The surface this binder covers on magnesium-dependent phosphatase 1, from Trebouxiophyceae algae, consists of loops and a short helical stretch, with aromatic rings and methionines lying among charged side chains. The binder is a 63-residue minibinder with two helices. All structures and effects on binding described here are computed, not measured in a laboratory.

Target sequence, possibly one domain of the protein: MRSRDAQESPASADQAAAVLKQAPRKPGLVVFDLDYTLWPYWCEMMSPKDDPYLFPEARGVMQALENENIPMAIASRTPTPKTAVAFLQKLGLTNKFVSTQLIPAHGGFDMSGAPKDKYHLPNIMKETGIPYSEMIFFDDESPNIQKVSRLGVCSILVATSTGVSVKELKRALDQFGTHK

Starting binder: DRAYRDARQYLIDHFGRMRRRIIAEGKQSGDPAFMQAQLAKEERIKAFRFRSLEEAREAAKRQ

Predicted starting complex, target first:
């Protein structure tokens, strides 16, 4: 058995559930970046054969959202979507997302890193029918936050040291509740 | 030509962030050999990505 479970915070699901219960309003959808948001690395620097792991509190946050029947989605610009898919599979997360947008910056000039506000988030809205005003978006990169927030998505810049955490979830829910 | 400039700027910013974070994590962990291995890997991936972009630009000129 891997030591992955020894790295995860056993209390984070209950802590996230408490934060969700106290939130003044709950989102219709939560969208996650991958690299340095759910896991503390760039999957492009890794192999699909490597053993992935999450930030310590990421699974707990996702479990609390799932328990509240709040759908989740992925928006990633990774140039190595095969590695990202392999990691989601090994982590048991493949079926947890209602939309998985792995749109890389890849060949040709019109593929200049596939901005999330023009590709990933519109695709997620089209696939789910959930409006931008009902979404929370977590990402570790300020340009992604700036661009996606212009759509009306409650966008939260996460710390790369912790990624998605109970603290970041509370911050997101407080922001979501005061500006909608 | 604007698409090429945007793609190139993205790669500059992306690998700049990557390098800075590798250095910061290397300083925090106190493992210089691991840090140097990660920097070498970043440099190889960067060279591949920039080469791929220039090849795409050249191919587009022939279209």
């Amino acid at each position: 058995m891997r030591s992955r479970d020894a790295q995860e915070s056993p209390a984070s699901a209950d802590q996230a559930a408490a934060v969700l219960k106290q939130a003044p309003r709950k989102p219709g959808l939560v969208v996650f970046d991958l690299d340095y948001t759910l896991w503390p690395y760039w999957c492009e620097m890794m192999s699909p054969k490597d053993d992935p792991y999450l930030f310590p509190e990421a699974r707990g946050v996702m479990q609390a959202l799932e328990n509240e029947n709040i759908p989740m989605a992925i928006a990633s610009r990774t140039p190595t979507p095969k590695t990202a898919v392999a990691f989601l599979q090994k982590l048991g997360l493949t079926n947890k997302f209602v939309s998985t947008q792995l749109i890389p910056a890849h060949g040709g000039f019109d593929m200049s890193g596939a901005p999330k506000d023009k590709y990933h988030l519109p695709n997620i809205m089209k696939e789910t029918g959930i409006p931008y005003s009902e979404m929370i978006f977590f990402d570790d990169e300020s340009p992604n936050i700036q661009k996606v927030s212009r759509l009306g998505v409650c966008s939260i810049l996460v710390a790369t040291s912790t990624g998605v955490s109970v603290k970041e979830l509370k911050r997101a829910l407080d922001q979501f509740g005061t500006h909608k | 030509d604007r698409a090429y400039r945007d793609a190139r700027q993205y790669l500059i910013d992306h690998f700049g962030r990557m390098r800075r974070r590798i250095i910061a994590e290397g300083k925090q962990s106190g493992d210089p050999a691991f840090m140097q291995a990660q920097l070498a890997k970043e440099e190889r991936i960067k060279a591949f990505r920039f080469r791929s972009l220039e090849e795409a630009r050249e191919a587009a000129k022939r279209q």

Each step makes substitutions in the reference, the best design so far, which at first is the starting binder.

## Step 1: E25Q, S52Q and R57Y

Binder Glu25, in helix 1, hydrogen-bonds to target Tyr36. In helix 2, Ser52 has no lasting contact and Arg57 grazes target Phe109. If you make these substitutions, predicted binding stays about level, and the reference is kept.

Gln25 retains the hydrogen bond and also rests against Tyr36, suggesting that this contact needs no charge. Neither Gln52 nor Tyr57 engages the target steadily.

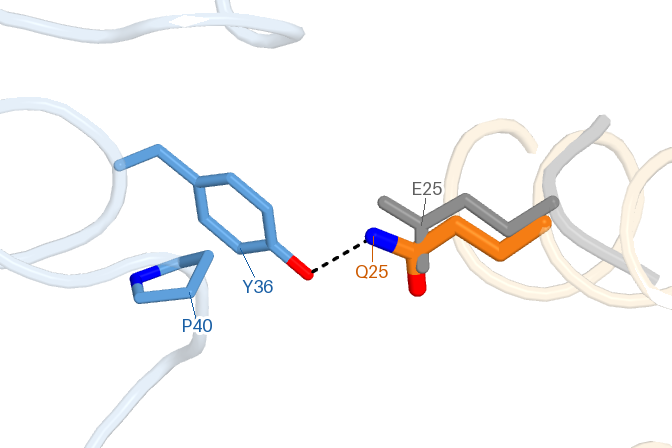
E25Q near target Tyr36 and Pro40, with the old side chain gray, the new one orange and target residues blue. These views use one predicted model apiece and draw its polar contacts as dashes; the text follows the consensus of the predictions, so the two can differ.

## Step 2: Y4F and D6T

Early in helix 1, Tyr4 lies against target Phe109 and Asp6 brushes target Ser112. With Y4F and D6T, the modelled complex seems far more loosely bound, so both are discarded.

The variant has no reliable placement on the target. Losing the tyrosine hydroxyl or the aspartate charge might matter, but the earlier contacts do not explain so large a drop.

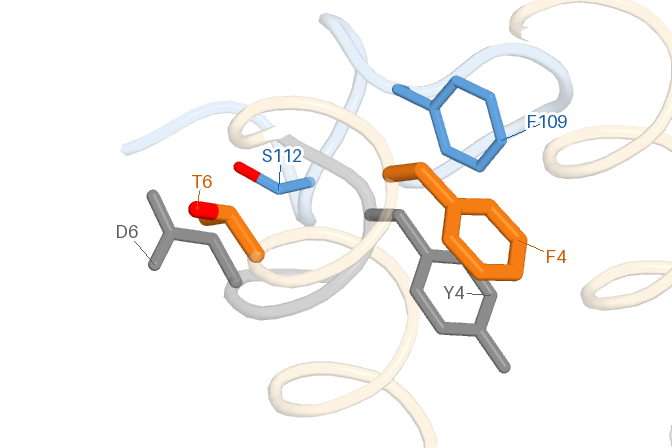
Y4F and D6T laid onto the earlier pose, near target Phe109 and Ser112.

## Step 3: Y10E and R21Q

In helix 1, Tyr10 packs against target Arg77, Ala105 and Gly113. Arg21 touches target Tyr36, Trp42 and Thr160 and forms a salt bridge with target Asp140. The predicted affinity conferred by Y10E and R21Q exceeds that of the reference, and this variant replaces it.

Glu10 forms a salt bridge with Arg77, while Gln21 gives up the Asp140 bridge but stays against both aromatic rings. The new charge pair plausibly helps, though neither substitution is tested alone.

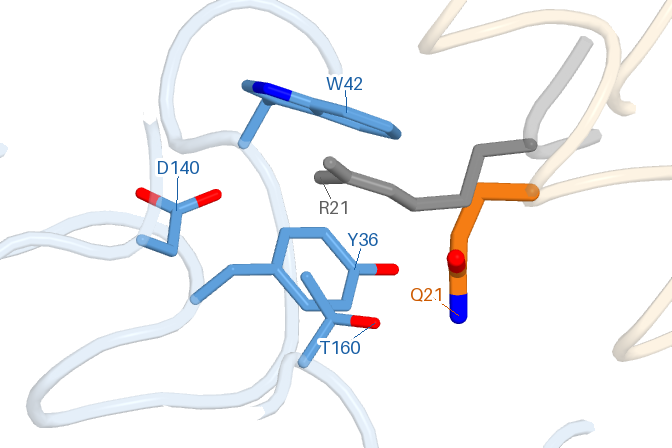
R21Q with target Tyr36, Trp42, Asp140 and Thr160.

## Step 4: Y4W and E10Q

Binder Tyr4 now rests on target Met111, and Glu10 pairs with target Arg77. The variant carrying Y4W and E10Q is predicted to associate far less readily than the reference and is dropped.

No dependable pose emerges. Neutral glutamine cannot form the salt bridge, and the larger tryptophan may fit poorly; either could be responsible.

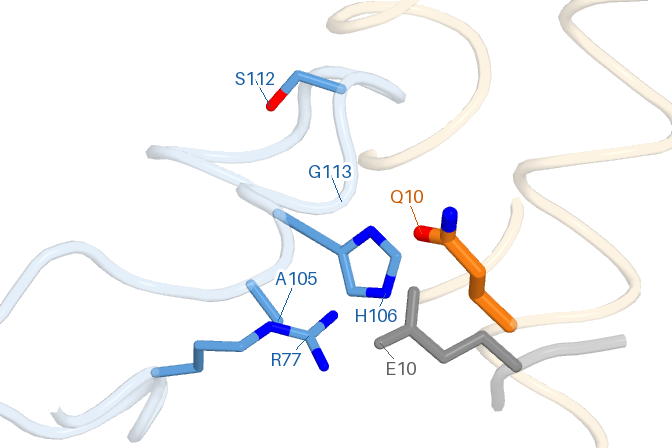
E10Q laid onto the earlier pose, near target Arg77, Ala105, His106, Ser112 and Gly113.

## Step 5: A3V and H14Y

In helix 1, Ala3 just reaches target Met111 and His14 hydrogen-bonds to target Glu44. Versus the reference, the A3V and H14Y variant is expected to bind worse, so it is set aside.

Val3 packs against Met111, and Tyr14 keeps the hydrogen bond while reaching target Trp42. However, binder Met18 loses its contact with Glu44, perhaps crowded by the larger ring. Added contacts do not guarantee a better fit.

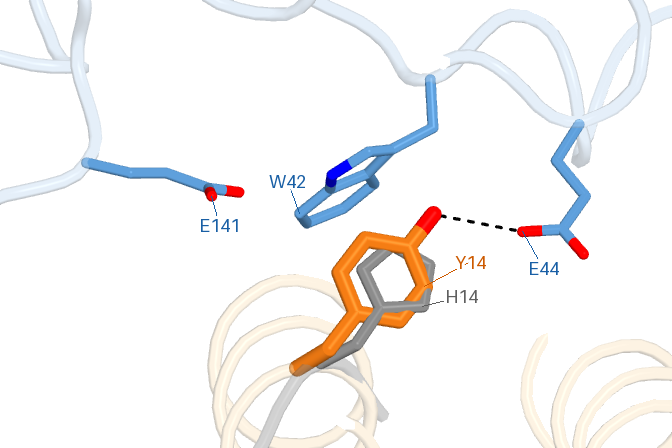
H14Y with target Trp42, Glu44 and Glu141.

## Step 6: F15R, I22Y and F34Q

In helix 1, Phe15 grazes target Glu44 and Ile22 leans on target Met45. Phe34, in helix 2, makes no steady contact. If you make all three substitutions, predicted binding falls sharply, and none is kept.

The variant's position on the target is uncertain. Replacing two phenylalanines with polar residues might loosen the binder's own packing, or Tyr22 might be too bulky.

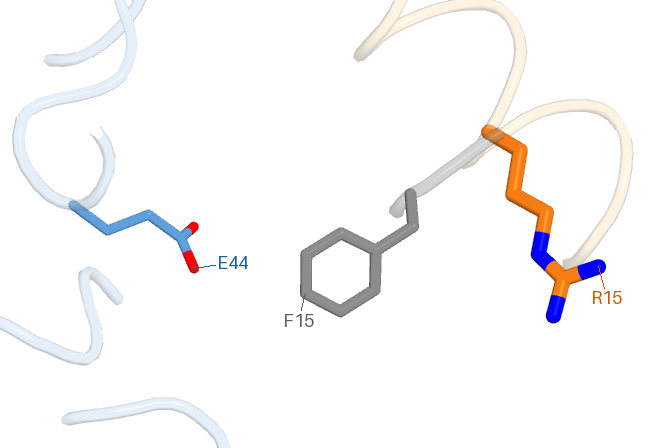
F15R laid onto the earlier pose, beside target Glu44.

## Step 7: F15Y and L53I

Binder Phe15 only skims target Glu44, while Leu53, in helix 2, packs against target Met111. With F15Y and L53I, the modelled complex seems about as tightly bound, and the reference stands.

Tyr15 hydrogen-bonds to Glu44 and lies against it, but binder Met18 loses that contact, and Ile53 only brushes target His106 and Met111. The gains and losses may cancel.

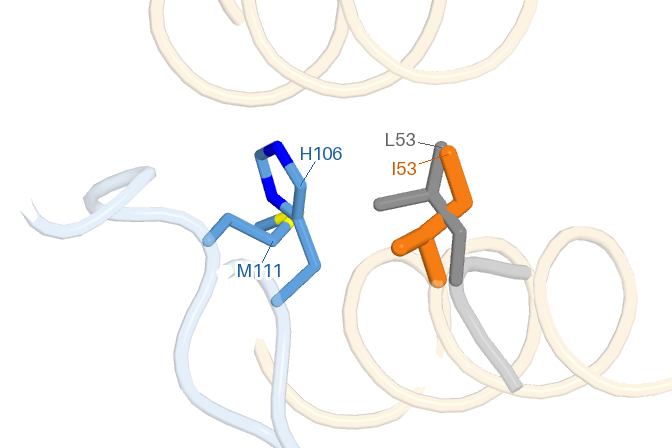
L53I with target His106 and Met111.

## Step 8: I45V, F48H and S52Q

In helix 2, Ile45 rests on target Glu44 and Met45, while Phe48 and Ser52 have no lasting contacts. The computed affinity with I45V, F48H and S52Q surpasses that of the reference, and all three are carried forward.

Val45 keeps the Glu44 contact, and binder Glu42 now packs against Met45. His48 and Gln52 do not engage the target steadily. The smaller valine may let the helix settle differently, but its share of the gain is unknown.

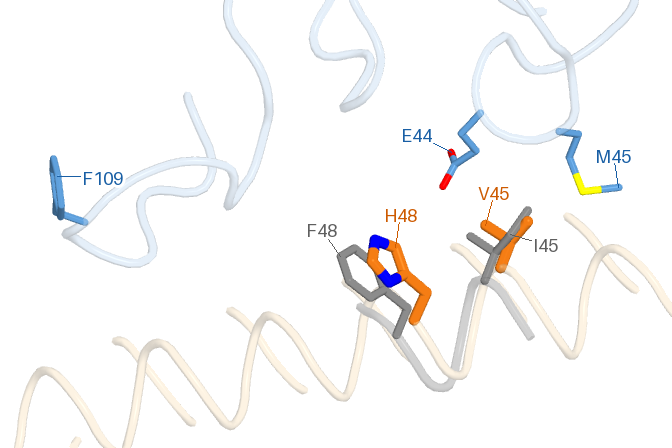
I45V and F48H with target Glu44, Met45 and Phe109.

## Step 9: E10R and Q38K

Binder Glu10 forms its salt bridge with target Arg77, and Gln38, in helix 2, lightly touches target Met45. The E10R and Q38K variant is predicted to associate much less readily and is not retained.

It has no trustworthy pose. Arg10 would put a positive charge beside Arg77, probably turning attraction into repulsion, although Lys38 may also contribute.

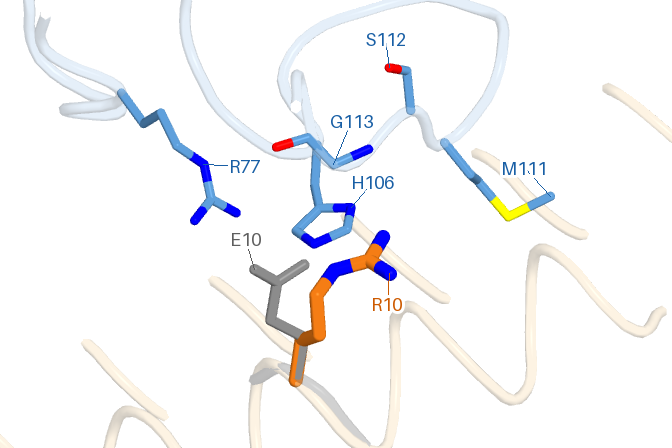
E10R laid onto the earlier pose, near target Arg77, His106, Met111, Ser112 and Gly113.

## Step 10: E25D and Q38R

Binder Glu25 both hydrogen-bonds to target Tyr36 and packs against it, while Gln38 grazes target Met45. Against the reference, E25D with Q38R is expected to bind far worse, so the reference stays.

The binder shifts. Both new residues hydrogen-bond to target Thr160, and Asp25 also packs against target Ser161 and bonds to its backbone. Met45 now meets binder Val45 instead of Glu42. Aspartate may be too short to hold Tyr36, or Arg38 may favor the displaced pose.

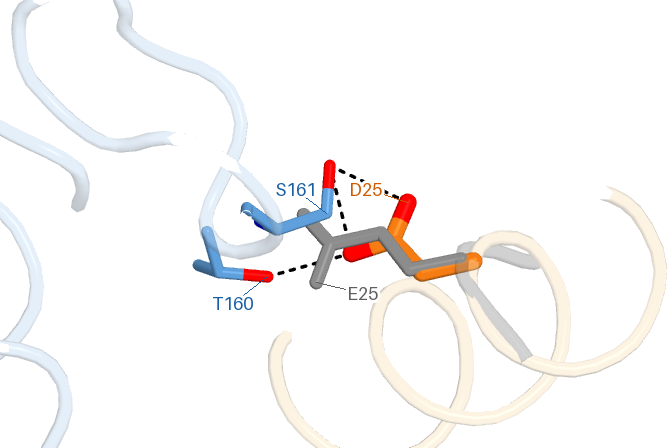
E25D near target Thr160 and Ser161, with the old binder laid onto the new pose.

## Step 11: P32R and E42M

In helix 2, Pro32 has no steady contact and Glu42 lies against target Met45. If you make P32R and E42M, predicted binding goes up, and this variant becomes the reference.

Met42 keeps the Met45 contact, and a flexible nonpolar side chain should suit that partner better than a carboxylate. Arg32 makes no lasting contact but could affect the helix, so credit remains uncertain. Binder Arg17 loses some packing against target Glu141.

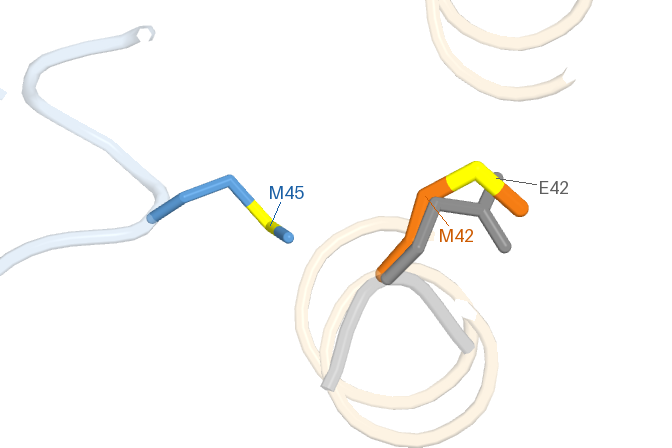
E42M beside target Met45.

## Step 12: I22F and R49K

Binder Ile22 now rests on target Trp42. Arg49, in helix 2, forms a salt bridge with target Glu44 and packs against target Pro79. With I22F and R49K, the modelled complex seems much more loosely bound, and neither is kept.

The binder adopts a different pose, with Phe22 against target Tyr36, Trp42 and Thr160. Lys49 holds Glu44 but loses Pro79. As with tyrosine in step 6, a ring at position 22 may be too large for the earlier arrangement.

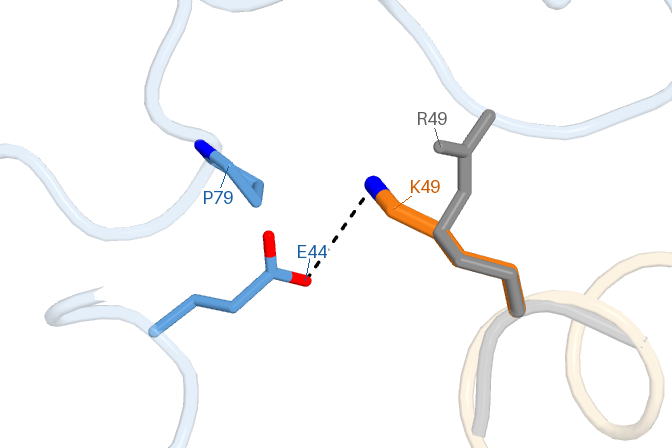
R49K near target Glu44 and Pro79, with the old binder laid onto the new pose.

## Step 13: R49K and A60I

Binder Arg49 spans target Glu44 and Pro79, while Ala60, near the end of helix 2, has no steady contact. The predicted affinity conferred by R49K and A60I trails far behind that of the reference, which remains in place.

This time Lys49 keeps Pro79 but loses the salt bridge, and Ile60 only skims target Phe109. Together, the two lysine variants suggest that arginine's longer reach and broad charged tip let it hold both partners at once.

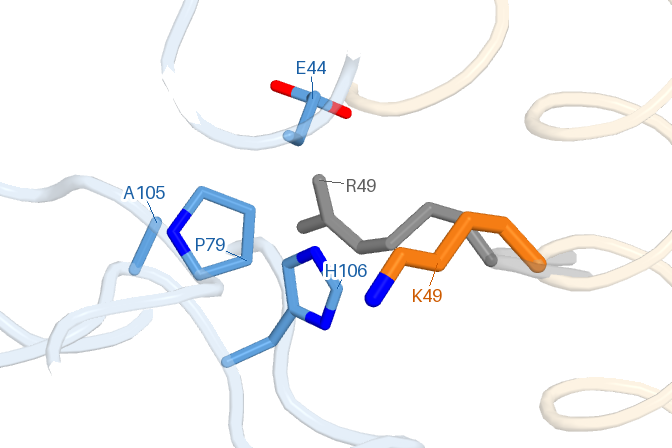
R49K with target Glu44, Pro79, Ala105 and His106.

## Step 14: Q38M and K41I

Binder Gln38 brushes target Met45, while Lys41, also in helix 2, packs against that residue and hydrogen-bonds to its backbone. The Q38M and K41I variant is predicted to associate less readily, and it is discarded.

Met38, Ile41 and binder Ile22 all pack against Met45, but isoleucine's side chain cannot donate a hydrogen bond. The extra nonpolar contact apparently does not make up for that loss.

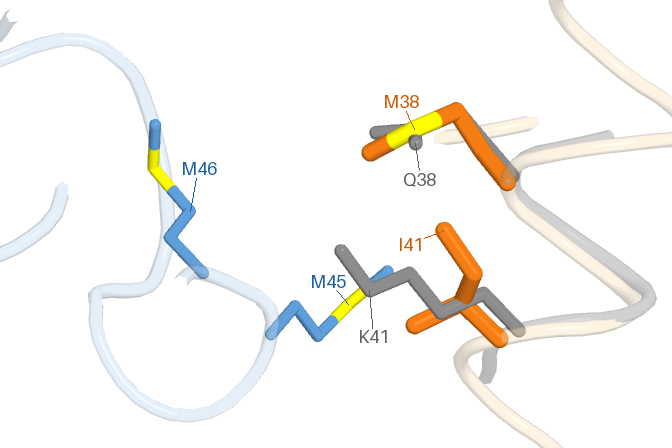
K41I and Q38M with target Met45 and Met46.

## Step 15: E10D, Q21S and K41E

Binder Glu10 pairs with target Arg77, and Lys41 holds the side chain and backbone of target Met45. Gln21 lies against target Tyr36 and Trp42 and hydrogen-bonds to target Thr160. Versus the reference, this triple variant is expected to bind far worse and is dropped.

Asp10 only grazes Arg77 and target His106, so charge without reach seems insufficient. Ser21 retains only Trp42, and Glu41 touches Met45 without the backbone bond. Any of these losses could contribute.

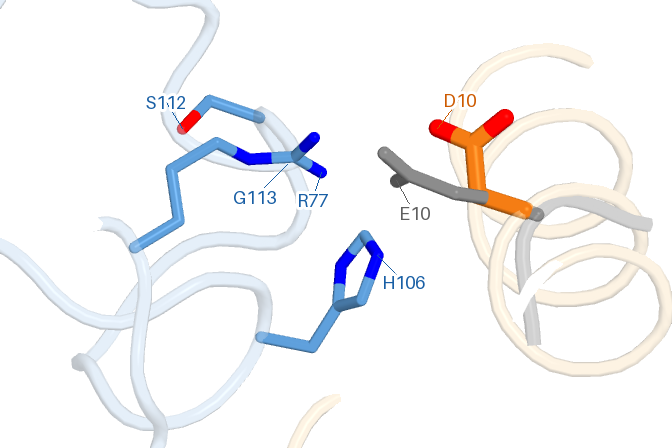
E10D with target Arg77, His106, Ser112 and Gly113.

## What this target wants from a binder

The best design comes from step 11 and carries Y10E, R21Q, P32R, E42M, I45V, F48H and S52Q. Its modelled interface is confident, and it is predicted to bind far better than the starting binder.

Final binder: DRAYRDARQELIDHFGRMRRQIIAEGKQSGDRAFMQAQLAKMERVKAHRFRQLEEAREAAKRQ

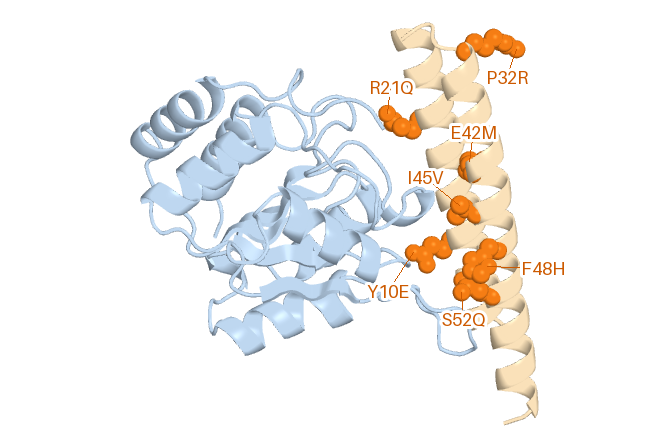
The whole final complex, with the target pale blue, the binder pale orange and side chains that differ from the start as orange spheres.

The predictions favor long, oppositely charged partners for the target's charges: binder Glu10 for Arg77, Arg17 for Glu141, and Arg49 for Glu44, with Pro79 alongside. Binder His14 adds a hydrogen bond to Glu44.

Around target Trp42 and Met45, they favor nonpolar, ring-free side chains, supplied by binder Met18, Ile22, Met42 and Val45, plus a donor such as Lys41 for the Met45 backbone. Near target Tyr36, they favor polar side chains long enough to both pack and hydrogen-bond: glutamine at binder position 21, and glutamate or glutamine at 25.

Since substitutions always come in groups, the cautions are inferences. The predictions argue against shortening binder positions 10, 21, 25 or 49, removing the negative charge at 10 or the donor at 41, enlarging 14 or 22, and replacing Tyr4.